# A nanobody against the strands and loops of a DUF4283 domain

Water-avoiding side chains and charged ones sit close together at this site on a DUF4283 domain-containing protein from Fagaceae. A binder has to cover a mixed surface of strands, loops and helices while making up for the hydrogen bonds to water that it displaces. Here the binder is a 122-residue nanobody.

Target sequence: MEKNSLVNTGLVGKLLSDRVINKNVIKAIILKAWRTSKSVQIVDLKENIFFFKFACEGDKKRILELGPWNIEGFPLILKRWHQNLSIEDMDFSSIPIWI

Starting nanobody: DVQLVESGGGSVQAGGSLRLSCAASGRTSSLKTMAWFRQAPGKEREFVVAIILSVGLPSYADSVKGRFTISVDNAKDTVYLQMNSLKPEDTAVYYCAAKESSRLDSDEYAYWGLGTQVTVSS

A model of the two together, with the target as the first chain:
Amino acid sequence: MEKNSLVNTGLVGKLLSDRVINKNVIKAIILKAWRTSKSVQIVDLKENIFFFKFACEGDKKRILELGPWNIEGFPLILKRWHQNLSIEDMDFSSIPIWI
Amino acid sequence: DVQLVESGGGSVQAGGSLRLSCAASGRTSSLKTMAWFRQAPGKEREFVVAIILSVGLPSYADSVKGRFTISVDNAKDTVYLQMNSLKPEDTAVYYCAAKESSRLDSDEYAYWGLGTQVTVSS
Repeated sequence: MEKNSLVNTGLVGKLLSDRVINKNVIKAIILKAWRTSKSVQIVDLKENIFFFKFACEGDKKRILELGPWNIEGFPLILKRWHQNLSIEDMDFSSIPIWI
Repeated sequence: DVQLVESGGGSVQAGGSLRLSCAASGRTSSLKTMAWFRQAPGKEREFVVAIILSVGLPSYADSVKGRFTISVDNAKDTVYLQMNSLKPEDTAVYYCAAKESSRLDSDEYAYWGLGTQVTVSS
């Protein structure tokens, strides 16, 4: 069993998509873009909202800092997860735009 | 099939603590989410907490956040609910539930226990 009460090594991500996209395709594209030398567990939480559990804190920090991410033409907005944080309280309304 | 058995209920005074257990048996490898619900007399059953088993990610109802902690022992197919700082309004029958989906926006739990009574007196 994982010790989820001590260390949070995950991110919550929302794909800002206005259309239905195959979730397995999206997951495969994300893993390829993130340079997946170590596995990342991807769990469906809600429509277009995923939890990403990283194997180490360094990978999580790097992926968070390398944003903004664009997957299949849609922004993927990533937020840190903390144990007392509700997913409903996370603000995904901002879209970073970079050239 | 899956069977869920709750235990650890009882009576305690306000401010006290209890620890509930839910042991799962049968085809447990198909389960992705386990949860606790509760129902007080004359009220609708309400969500308390869920945990996504593969990653240990919990999601708490606002009314219990900070007071209750869910944990899981995958080796024994058992989830625990540590309930601290109990209040009279926590009095209810607590039900363990499980489903084969990790989705938090679905209330369709396929498997339910028979419940365990928690009574918190003032």

Nothing here has been assayed: every structure and every effect on binding is a model's prediction. Residues are numbered sequentially along each chain, without an antibody numbering scheme. Each variant adds one edit to the reference, the best design so far.

## CDR3 along the target's strand

The first variant is tagged S102P, and the binder is now predicted to bind far less readily. In the starting design, the binder's S102 hydrogen-bonds to the backbone of target D44. Proline has no hydroxyl and constrains the loop, either of which could matter, but the model cannot place this variant reliably.

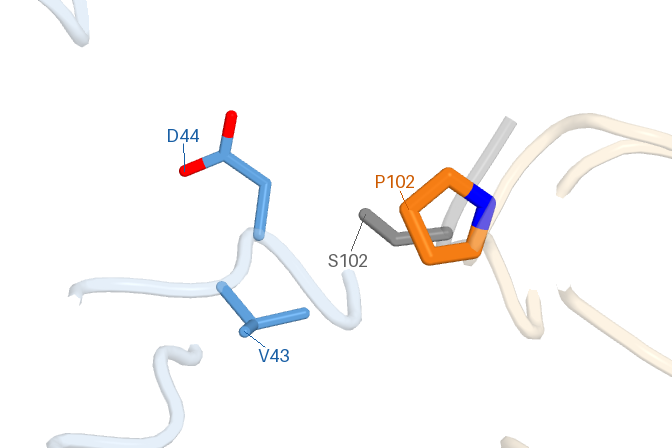
S102P beside target V43 and D44, with the old side chain gray, the new one orange and target residues blue. In every panel, a dashed line is a polar contact in that particular model; some don't hold up in repeat predictions, and the text doesn't count them.

Binding-wise, the S102T variant is predicted to be improved. Threonine keeps the bond to the backbone of target D44 and also rests against target V43. Its extra methyl group probably adds nonpolar contact without sacrificing the hydroxyl. S102T becomes the reference.

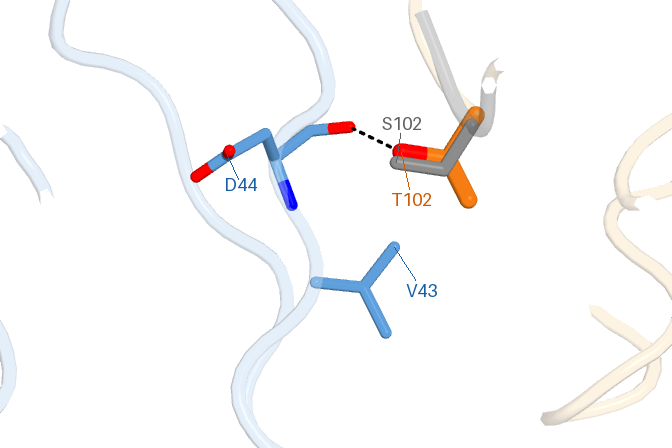
S102T with target V43 and D44.

Under the D105G variant, interaction with the target is expected to be disfavoured. The binder's D105 lies against target K46, whereas glycine only grazes target E88. Nearby, binder R103 loses target D44, although binder L104 gains target I87. Removing the side chain may loosen this stretch of CDR3.

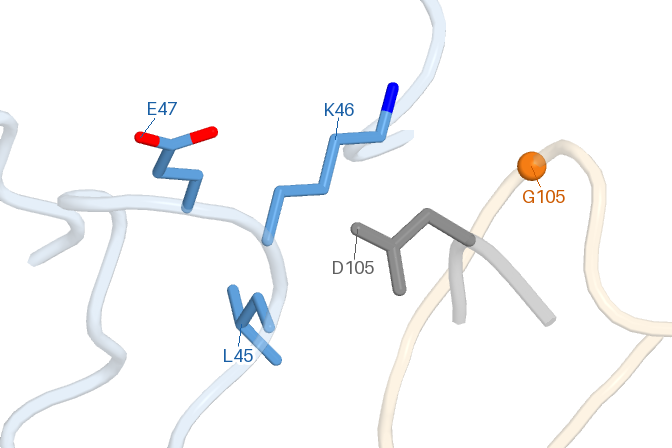
D105G near target L45, K46 and E47.

## CDR2 over the sheet

For the V55Q variant, predicted affinity relative to the reference falls sharply. The binder's V55 sits against target V43, F51 and K53. Glutamine keeps V43 and F51 but loses K53, and binder I52 comes away from target V43. A polar amide is probably a poor match for this largely nonpolar patch.

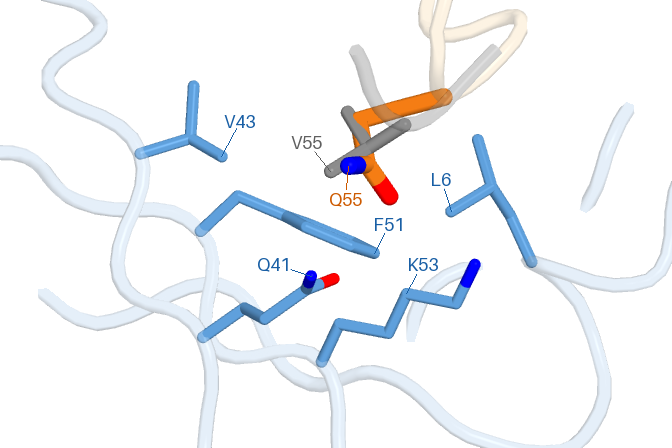
V55Q among target L6, Q41, V43, F51 and K53.

With L57G, the modelled binder binds less readily. Leucine nestles among target L6, L45, F51 and W81, while glycine merely brushes W81 and its surroundings. The nanobody shifts, picking up target M1 and a backbone bond from binder S54 to target K53. These apparently cannot replace the lost hydrophobic contact.

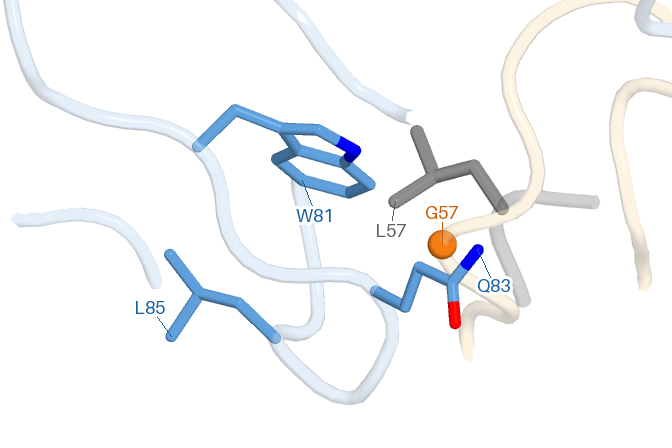
L57G near target W81, Q83 and L85, with the old binder laid onto the new pose.

## CDR3 around the target's L45 and K46

Computed binding of the L104P variant is severely impaired. The binder's L104 makes a backbone-to-backbone hydrogen bond with target L45. Proline lacks an amide hydrogen and restricts backbone angles, so it could disrupt that pairing. This remains an inference, since no trustworthy pose emerges.

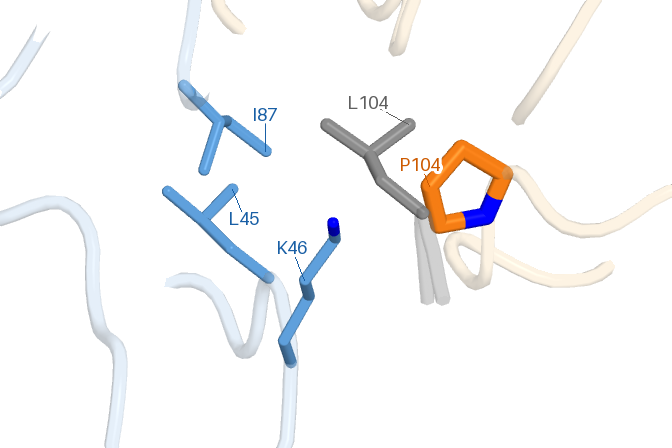
L104P with target L45, K46 and I87.

Under D105W, the predicted interaction is strongly disfavoured. Tryptophan keeps the aspartate's contact with target K46, reaches target I87 and E88, and hydrogen-bonds to E88, while binder R103 loses K46. The added contacts do not explain the decline. Given the glycine result too, a small acidic side chain may simply suit this spot beside a lysine.

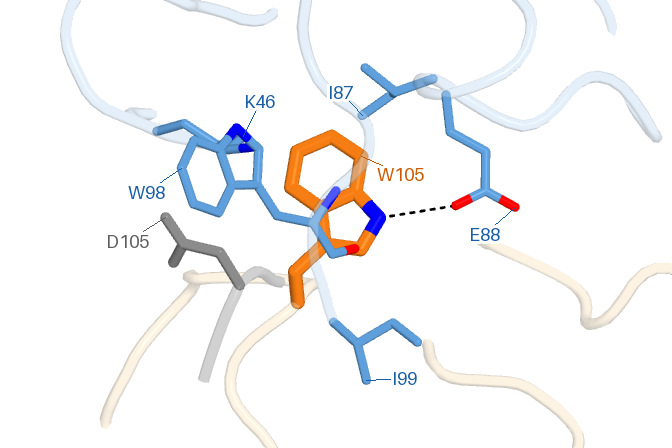
D105W with target K46, I87, E88, W98 and I99, with the old binder laid onto the new pose.

## The CDR loops and the target's flanking segments

For the I52V variant, computed affinity rises markedly. The binder's I52 leans on target V43, whereas valine, one carbon smaller, only skims V43 and L45. The nanobody settles into a different pose. Binder S54 gains a backbone hydrogen bond to target K53, binder P58 trades target W81 for L85 and S86, and binder L57 leaves target L45. Binder D62 also moves clear of the like-charged target D89.

The benefit seems to come from this reseating, which the smaller side chain may permit. The reference now carries S102T/I52V.

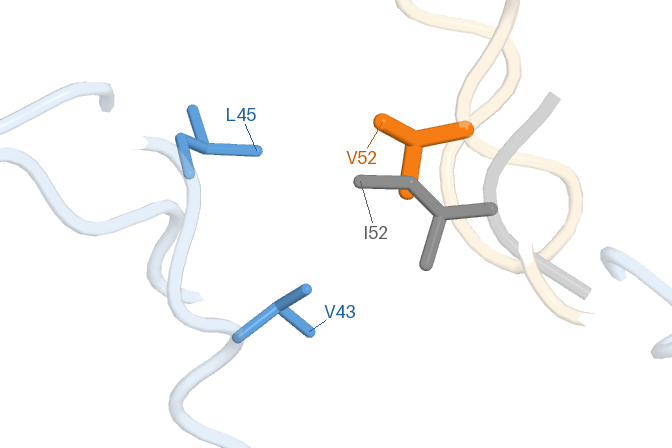
I52V with target V43 and L45.

Edited to R103G, the binder is expected to bind less readily. In the new pose, its R103 lies along target D44 and K46 and forms a salt bridge with target E47, although it is also near the positive target K23. Glycine gives up nearly all of this, and binder D105 loses its bond to the backbone of target E47. The arginine's contacts appear to outweigh any repulsion.

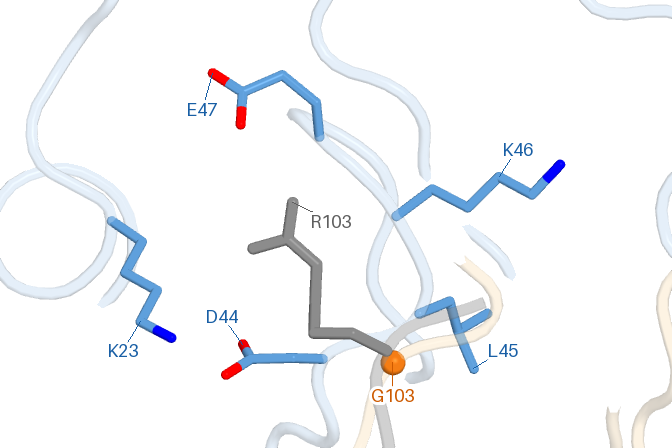
R103G with target K23, D44, L45, K46 and E47.

Binding of the G56H variant is modelled as impaired. The binder's G56 only lightly meets target N4 and W81, and histidine makes no more than a glancing contact with W81. Meanwhile, binder S54 loses its bond to target K53. Glycine may allow a loop shape that histidine cannot easily adopt.

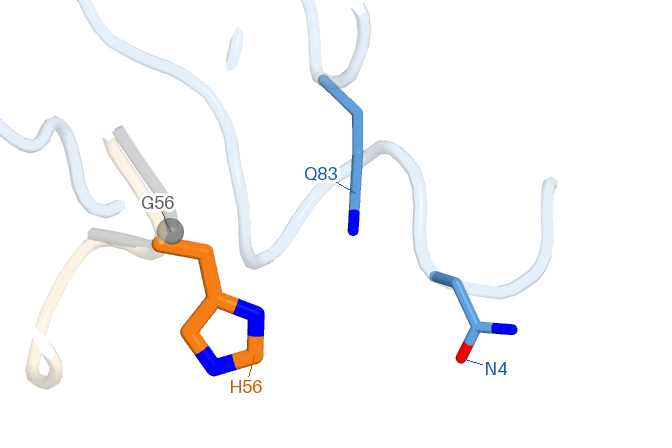
G56H near target N4 and Q83.

Under the S29Y variant, the interaction is predicted to be essentially unaffected. Serine and tyrosine at this CDR1 position both make only marginal contact with target M1 and E2, so the ring seems to find little to engage. The edit is not kept.

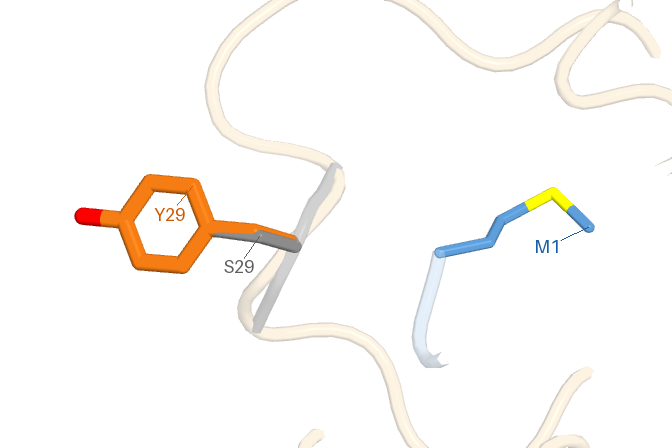
S29Y near target M1.

## CDR2 between the sheet and the target's I87

For L57G, now made on the S102T/I52V reference, predicted affinity falls steeply. Here the binder's leucine contacts target F51, W81 and I87, and glycine leaves only faint contacts in the area. Binder V55 gains a backbone bond to target W81, but binder P58 loses target L85 and S86 and its backbone pairing with I87. In this pose, leucine seems to support its neighbour as well as cover the hydrophobic patch.

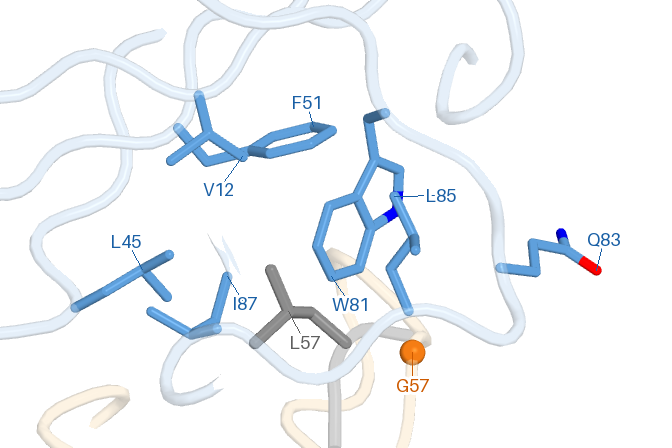
L57G among target V12, L45, F51, W81, Q83, L85 and I87.

Carrying L57D, the binder is predicted to bind much less readily. No dependable pose is found, so the aspartate's contacts are unknown. Putting a carboxylate where leucine meets target F51, W81 and I87 would probably be costly. Both substitutions at this position point to a need for nonpolar bulk.

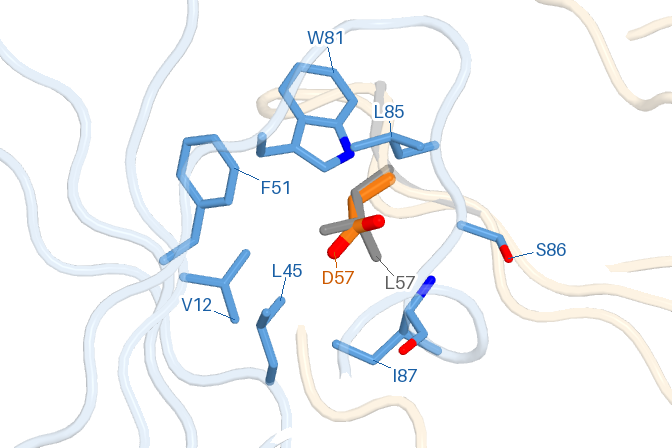
L57D with target F51, W81 and I87 among the residues drawn, and the variant laid onto the earlier design's pose.

## Polar contacts in CDR2 and CDR3

In binding terms, the S54P variant is computed to be impaired. Like serine, proline touches target E2 and makes a backbone hydrogen bond to target K53. The binder even gains a salt bridge from its K32 to target E2, and a contact from its V72 to target M1. The contacts do not account for the result, though loop strain is possible.

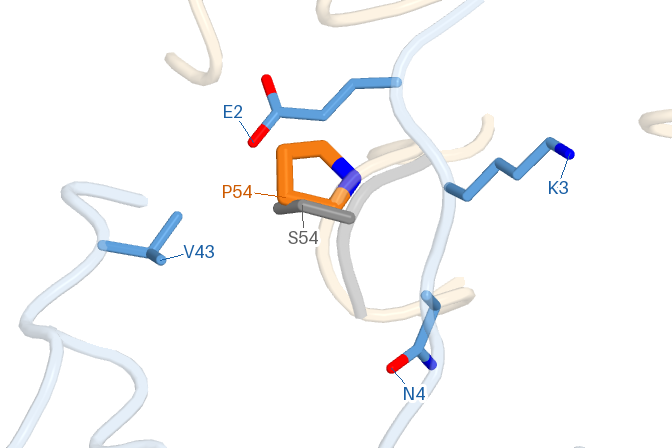
S54P with target E2, K3, N4 and V43.

Under R103Y, the modelled interaction is heavily disfavoured. Tyrosine lies along target D44, L45 and K46 and hydrogen-bonds to the backbone of target E47, but the arginine's salt bridge to E47 is gone. Glycine loses it too, which suggests that the charge matters and that added contact is no substitute.

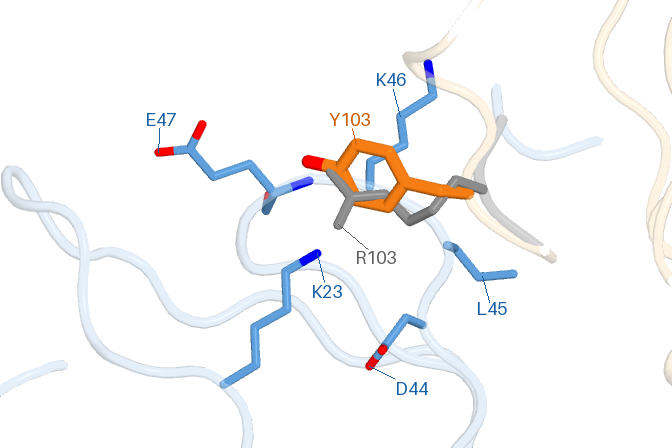
R103Y with target K23, D44, L45, K46 and E47.

For the T102P variant, expected affinity falls relative to the reference. Proline keeps threonine's contact with target V43 but loses the hydrogen bond to the backbone of target D44. Together with the earlier edits here, this argues for the hydroxyl, although proline's rigidity could also contribute.

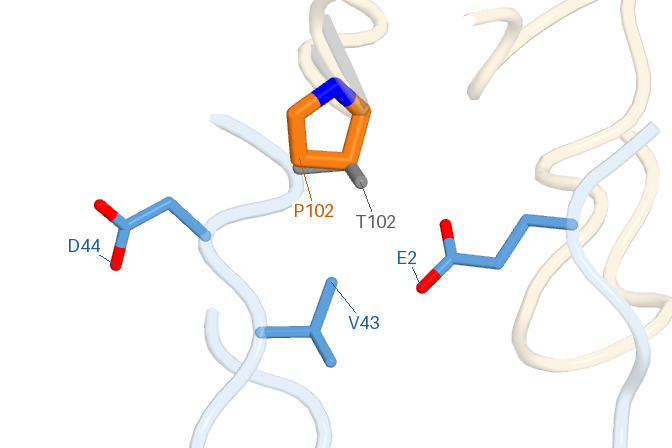
T102P with target E2, V43 and D44.

With S54R, the binder is predicted to bind far less readily. Arginine still touches target E2 and adds a hydrogen bond to target Q41, but serine's backbone bond to target K53 disappears. A long, positive side chain may fit poorly near that lysine. Losing the bond is not the only way to do worse here, since proline keeps it and also falls short.

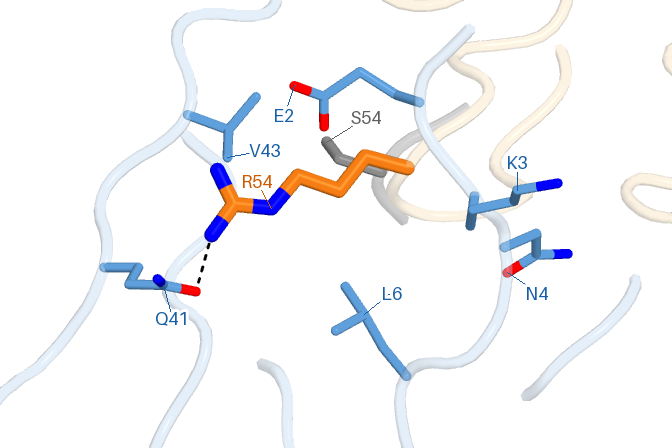
S54R with target E2, K3, N4, L6, Q41 and V43.

## What this target wants

The best design overall is S102T/I52V. It is predicted to bind far better than the starting nanobody, and its interface is modelled with confidence.

Final nanobody: DVQLVESGGGSVQAGGSLRLSCAASGRTSSLKTMAWFRQAPGKEREFVVAIVLSVGLPSYADSVKGRFTISVDNAKDTVYLQMNSLKPEDTAVYYCAAKESTRLDSDEYAYWGLGTQVTVSS

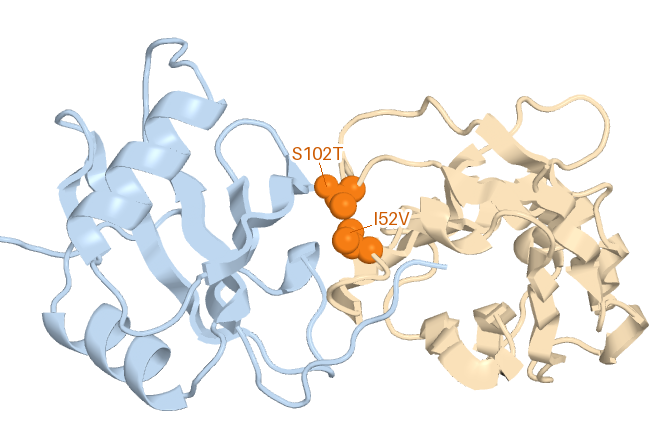
The final complex, with the target pale blue, the binder pale orange and the side chains that differ from the start as orange spheres.

In CDR2, the predictions favour nonpolar side chains over the target's sheet: V55 against target V43 and F51, and L57 against target F51, W81 and I87. Around them they favour compact residues, namely V52, S54 and G56. In this pose, binder P58 pairs with the backbone of target I87. The model also has CDR1 and the framework meeting the target's N-terminus, and framework K65 forming a salt bridge with target D89, though no edit directly tests those contacts.

In CDR3, the predictions favour following the target's strand and the loop after it. Binder T102 offers a hydroxyl to target D44 and a methyl to V43, and binder R103 offers a positive charge to target E47. Binder L104 pairs its backbone with target L45, while the small, acidic D105 lies against target K46.

The predictions argue against proline at binder positions 54, 102 and 104, glutamine at 55, and glycine or aspartate at 57. They also discourage the bulky replacements tried at 54, 56 and 105, and removing the charge at 103. Overall, they favour side chains that let both loops seat well over those that merely add contacts.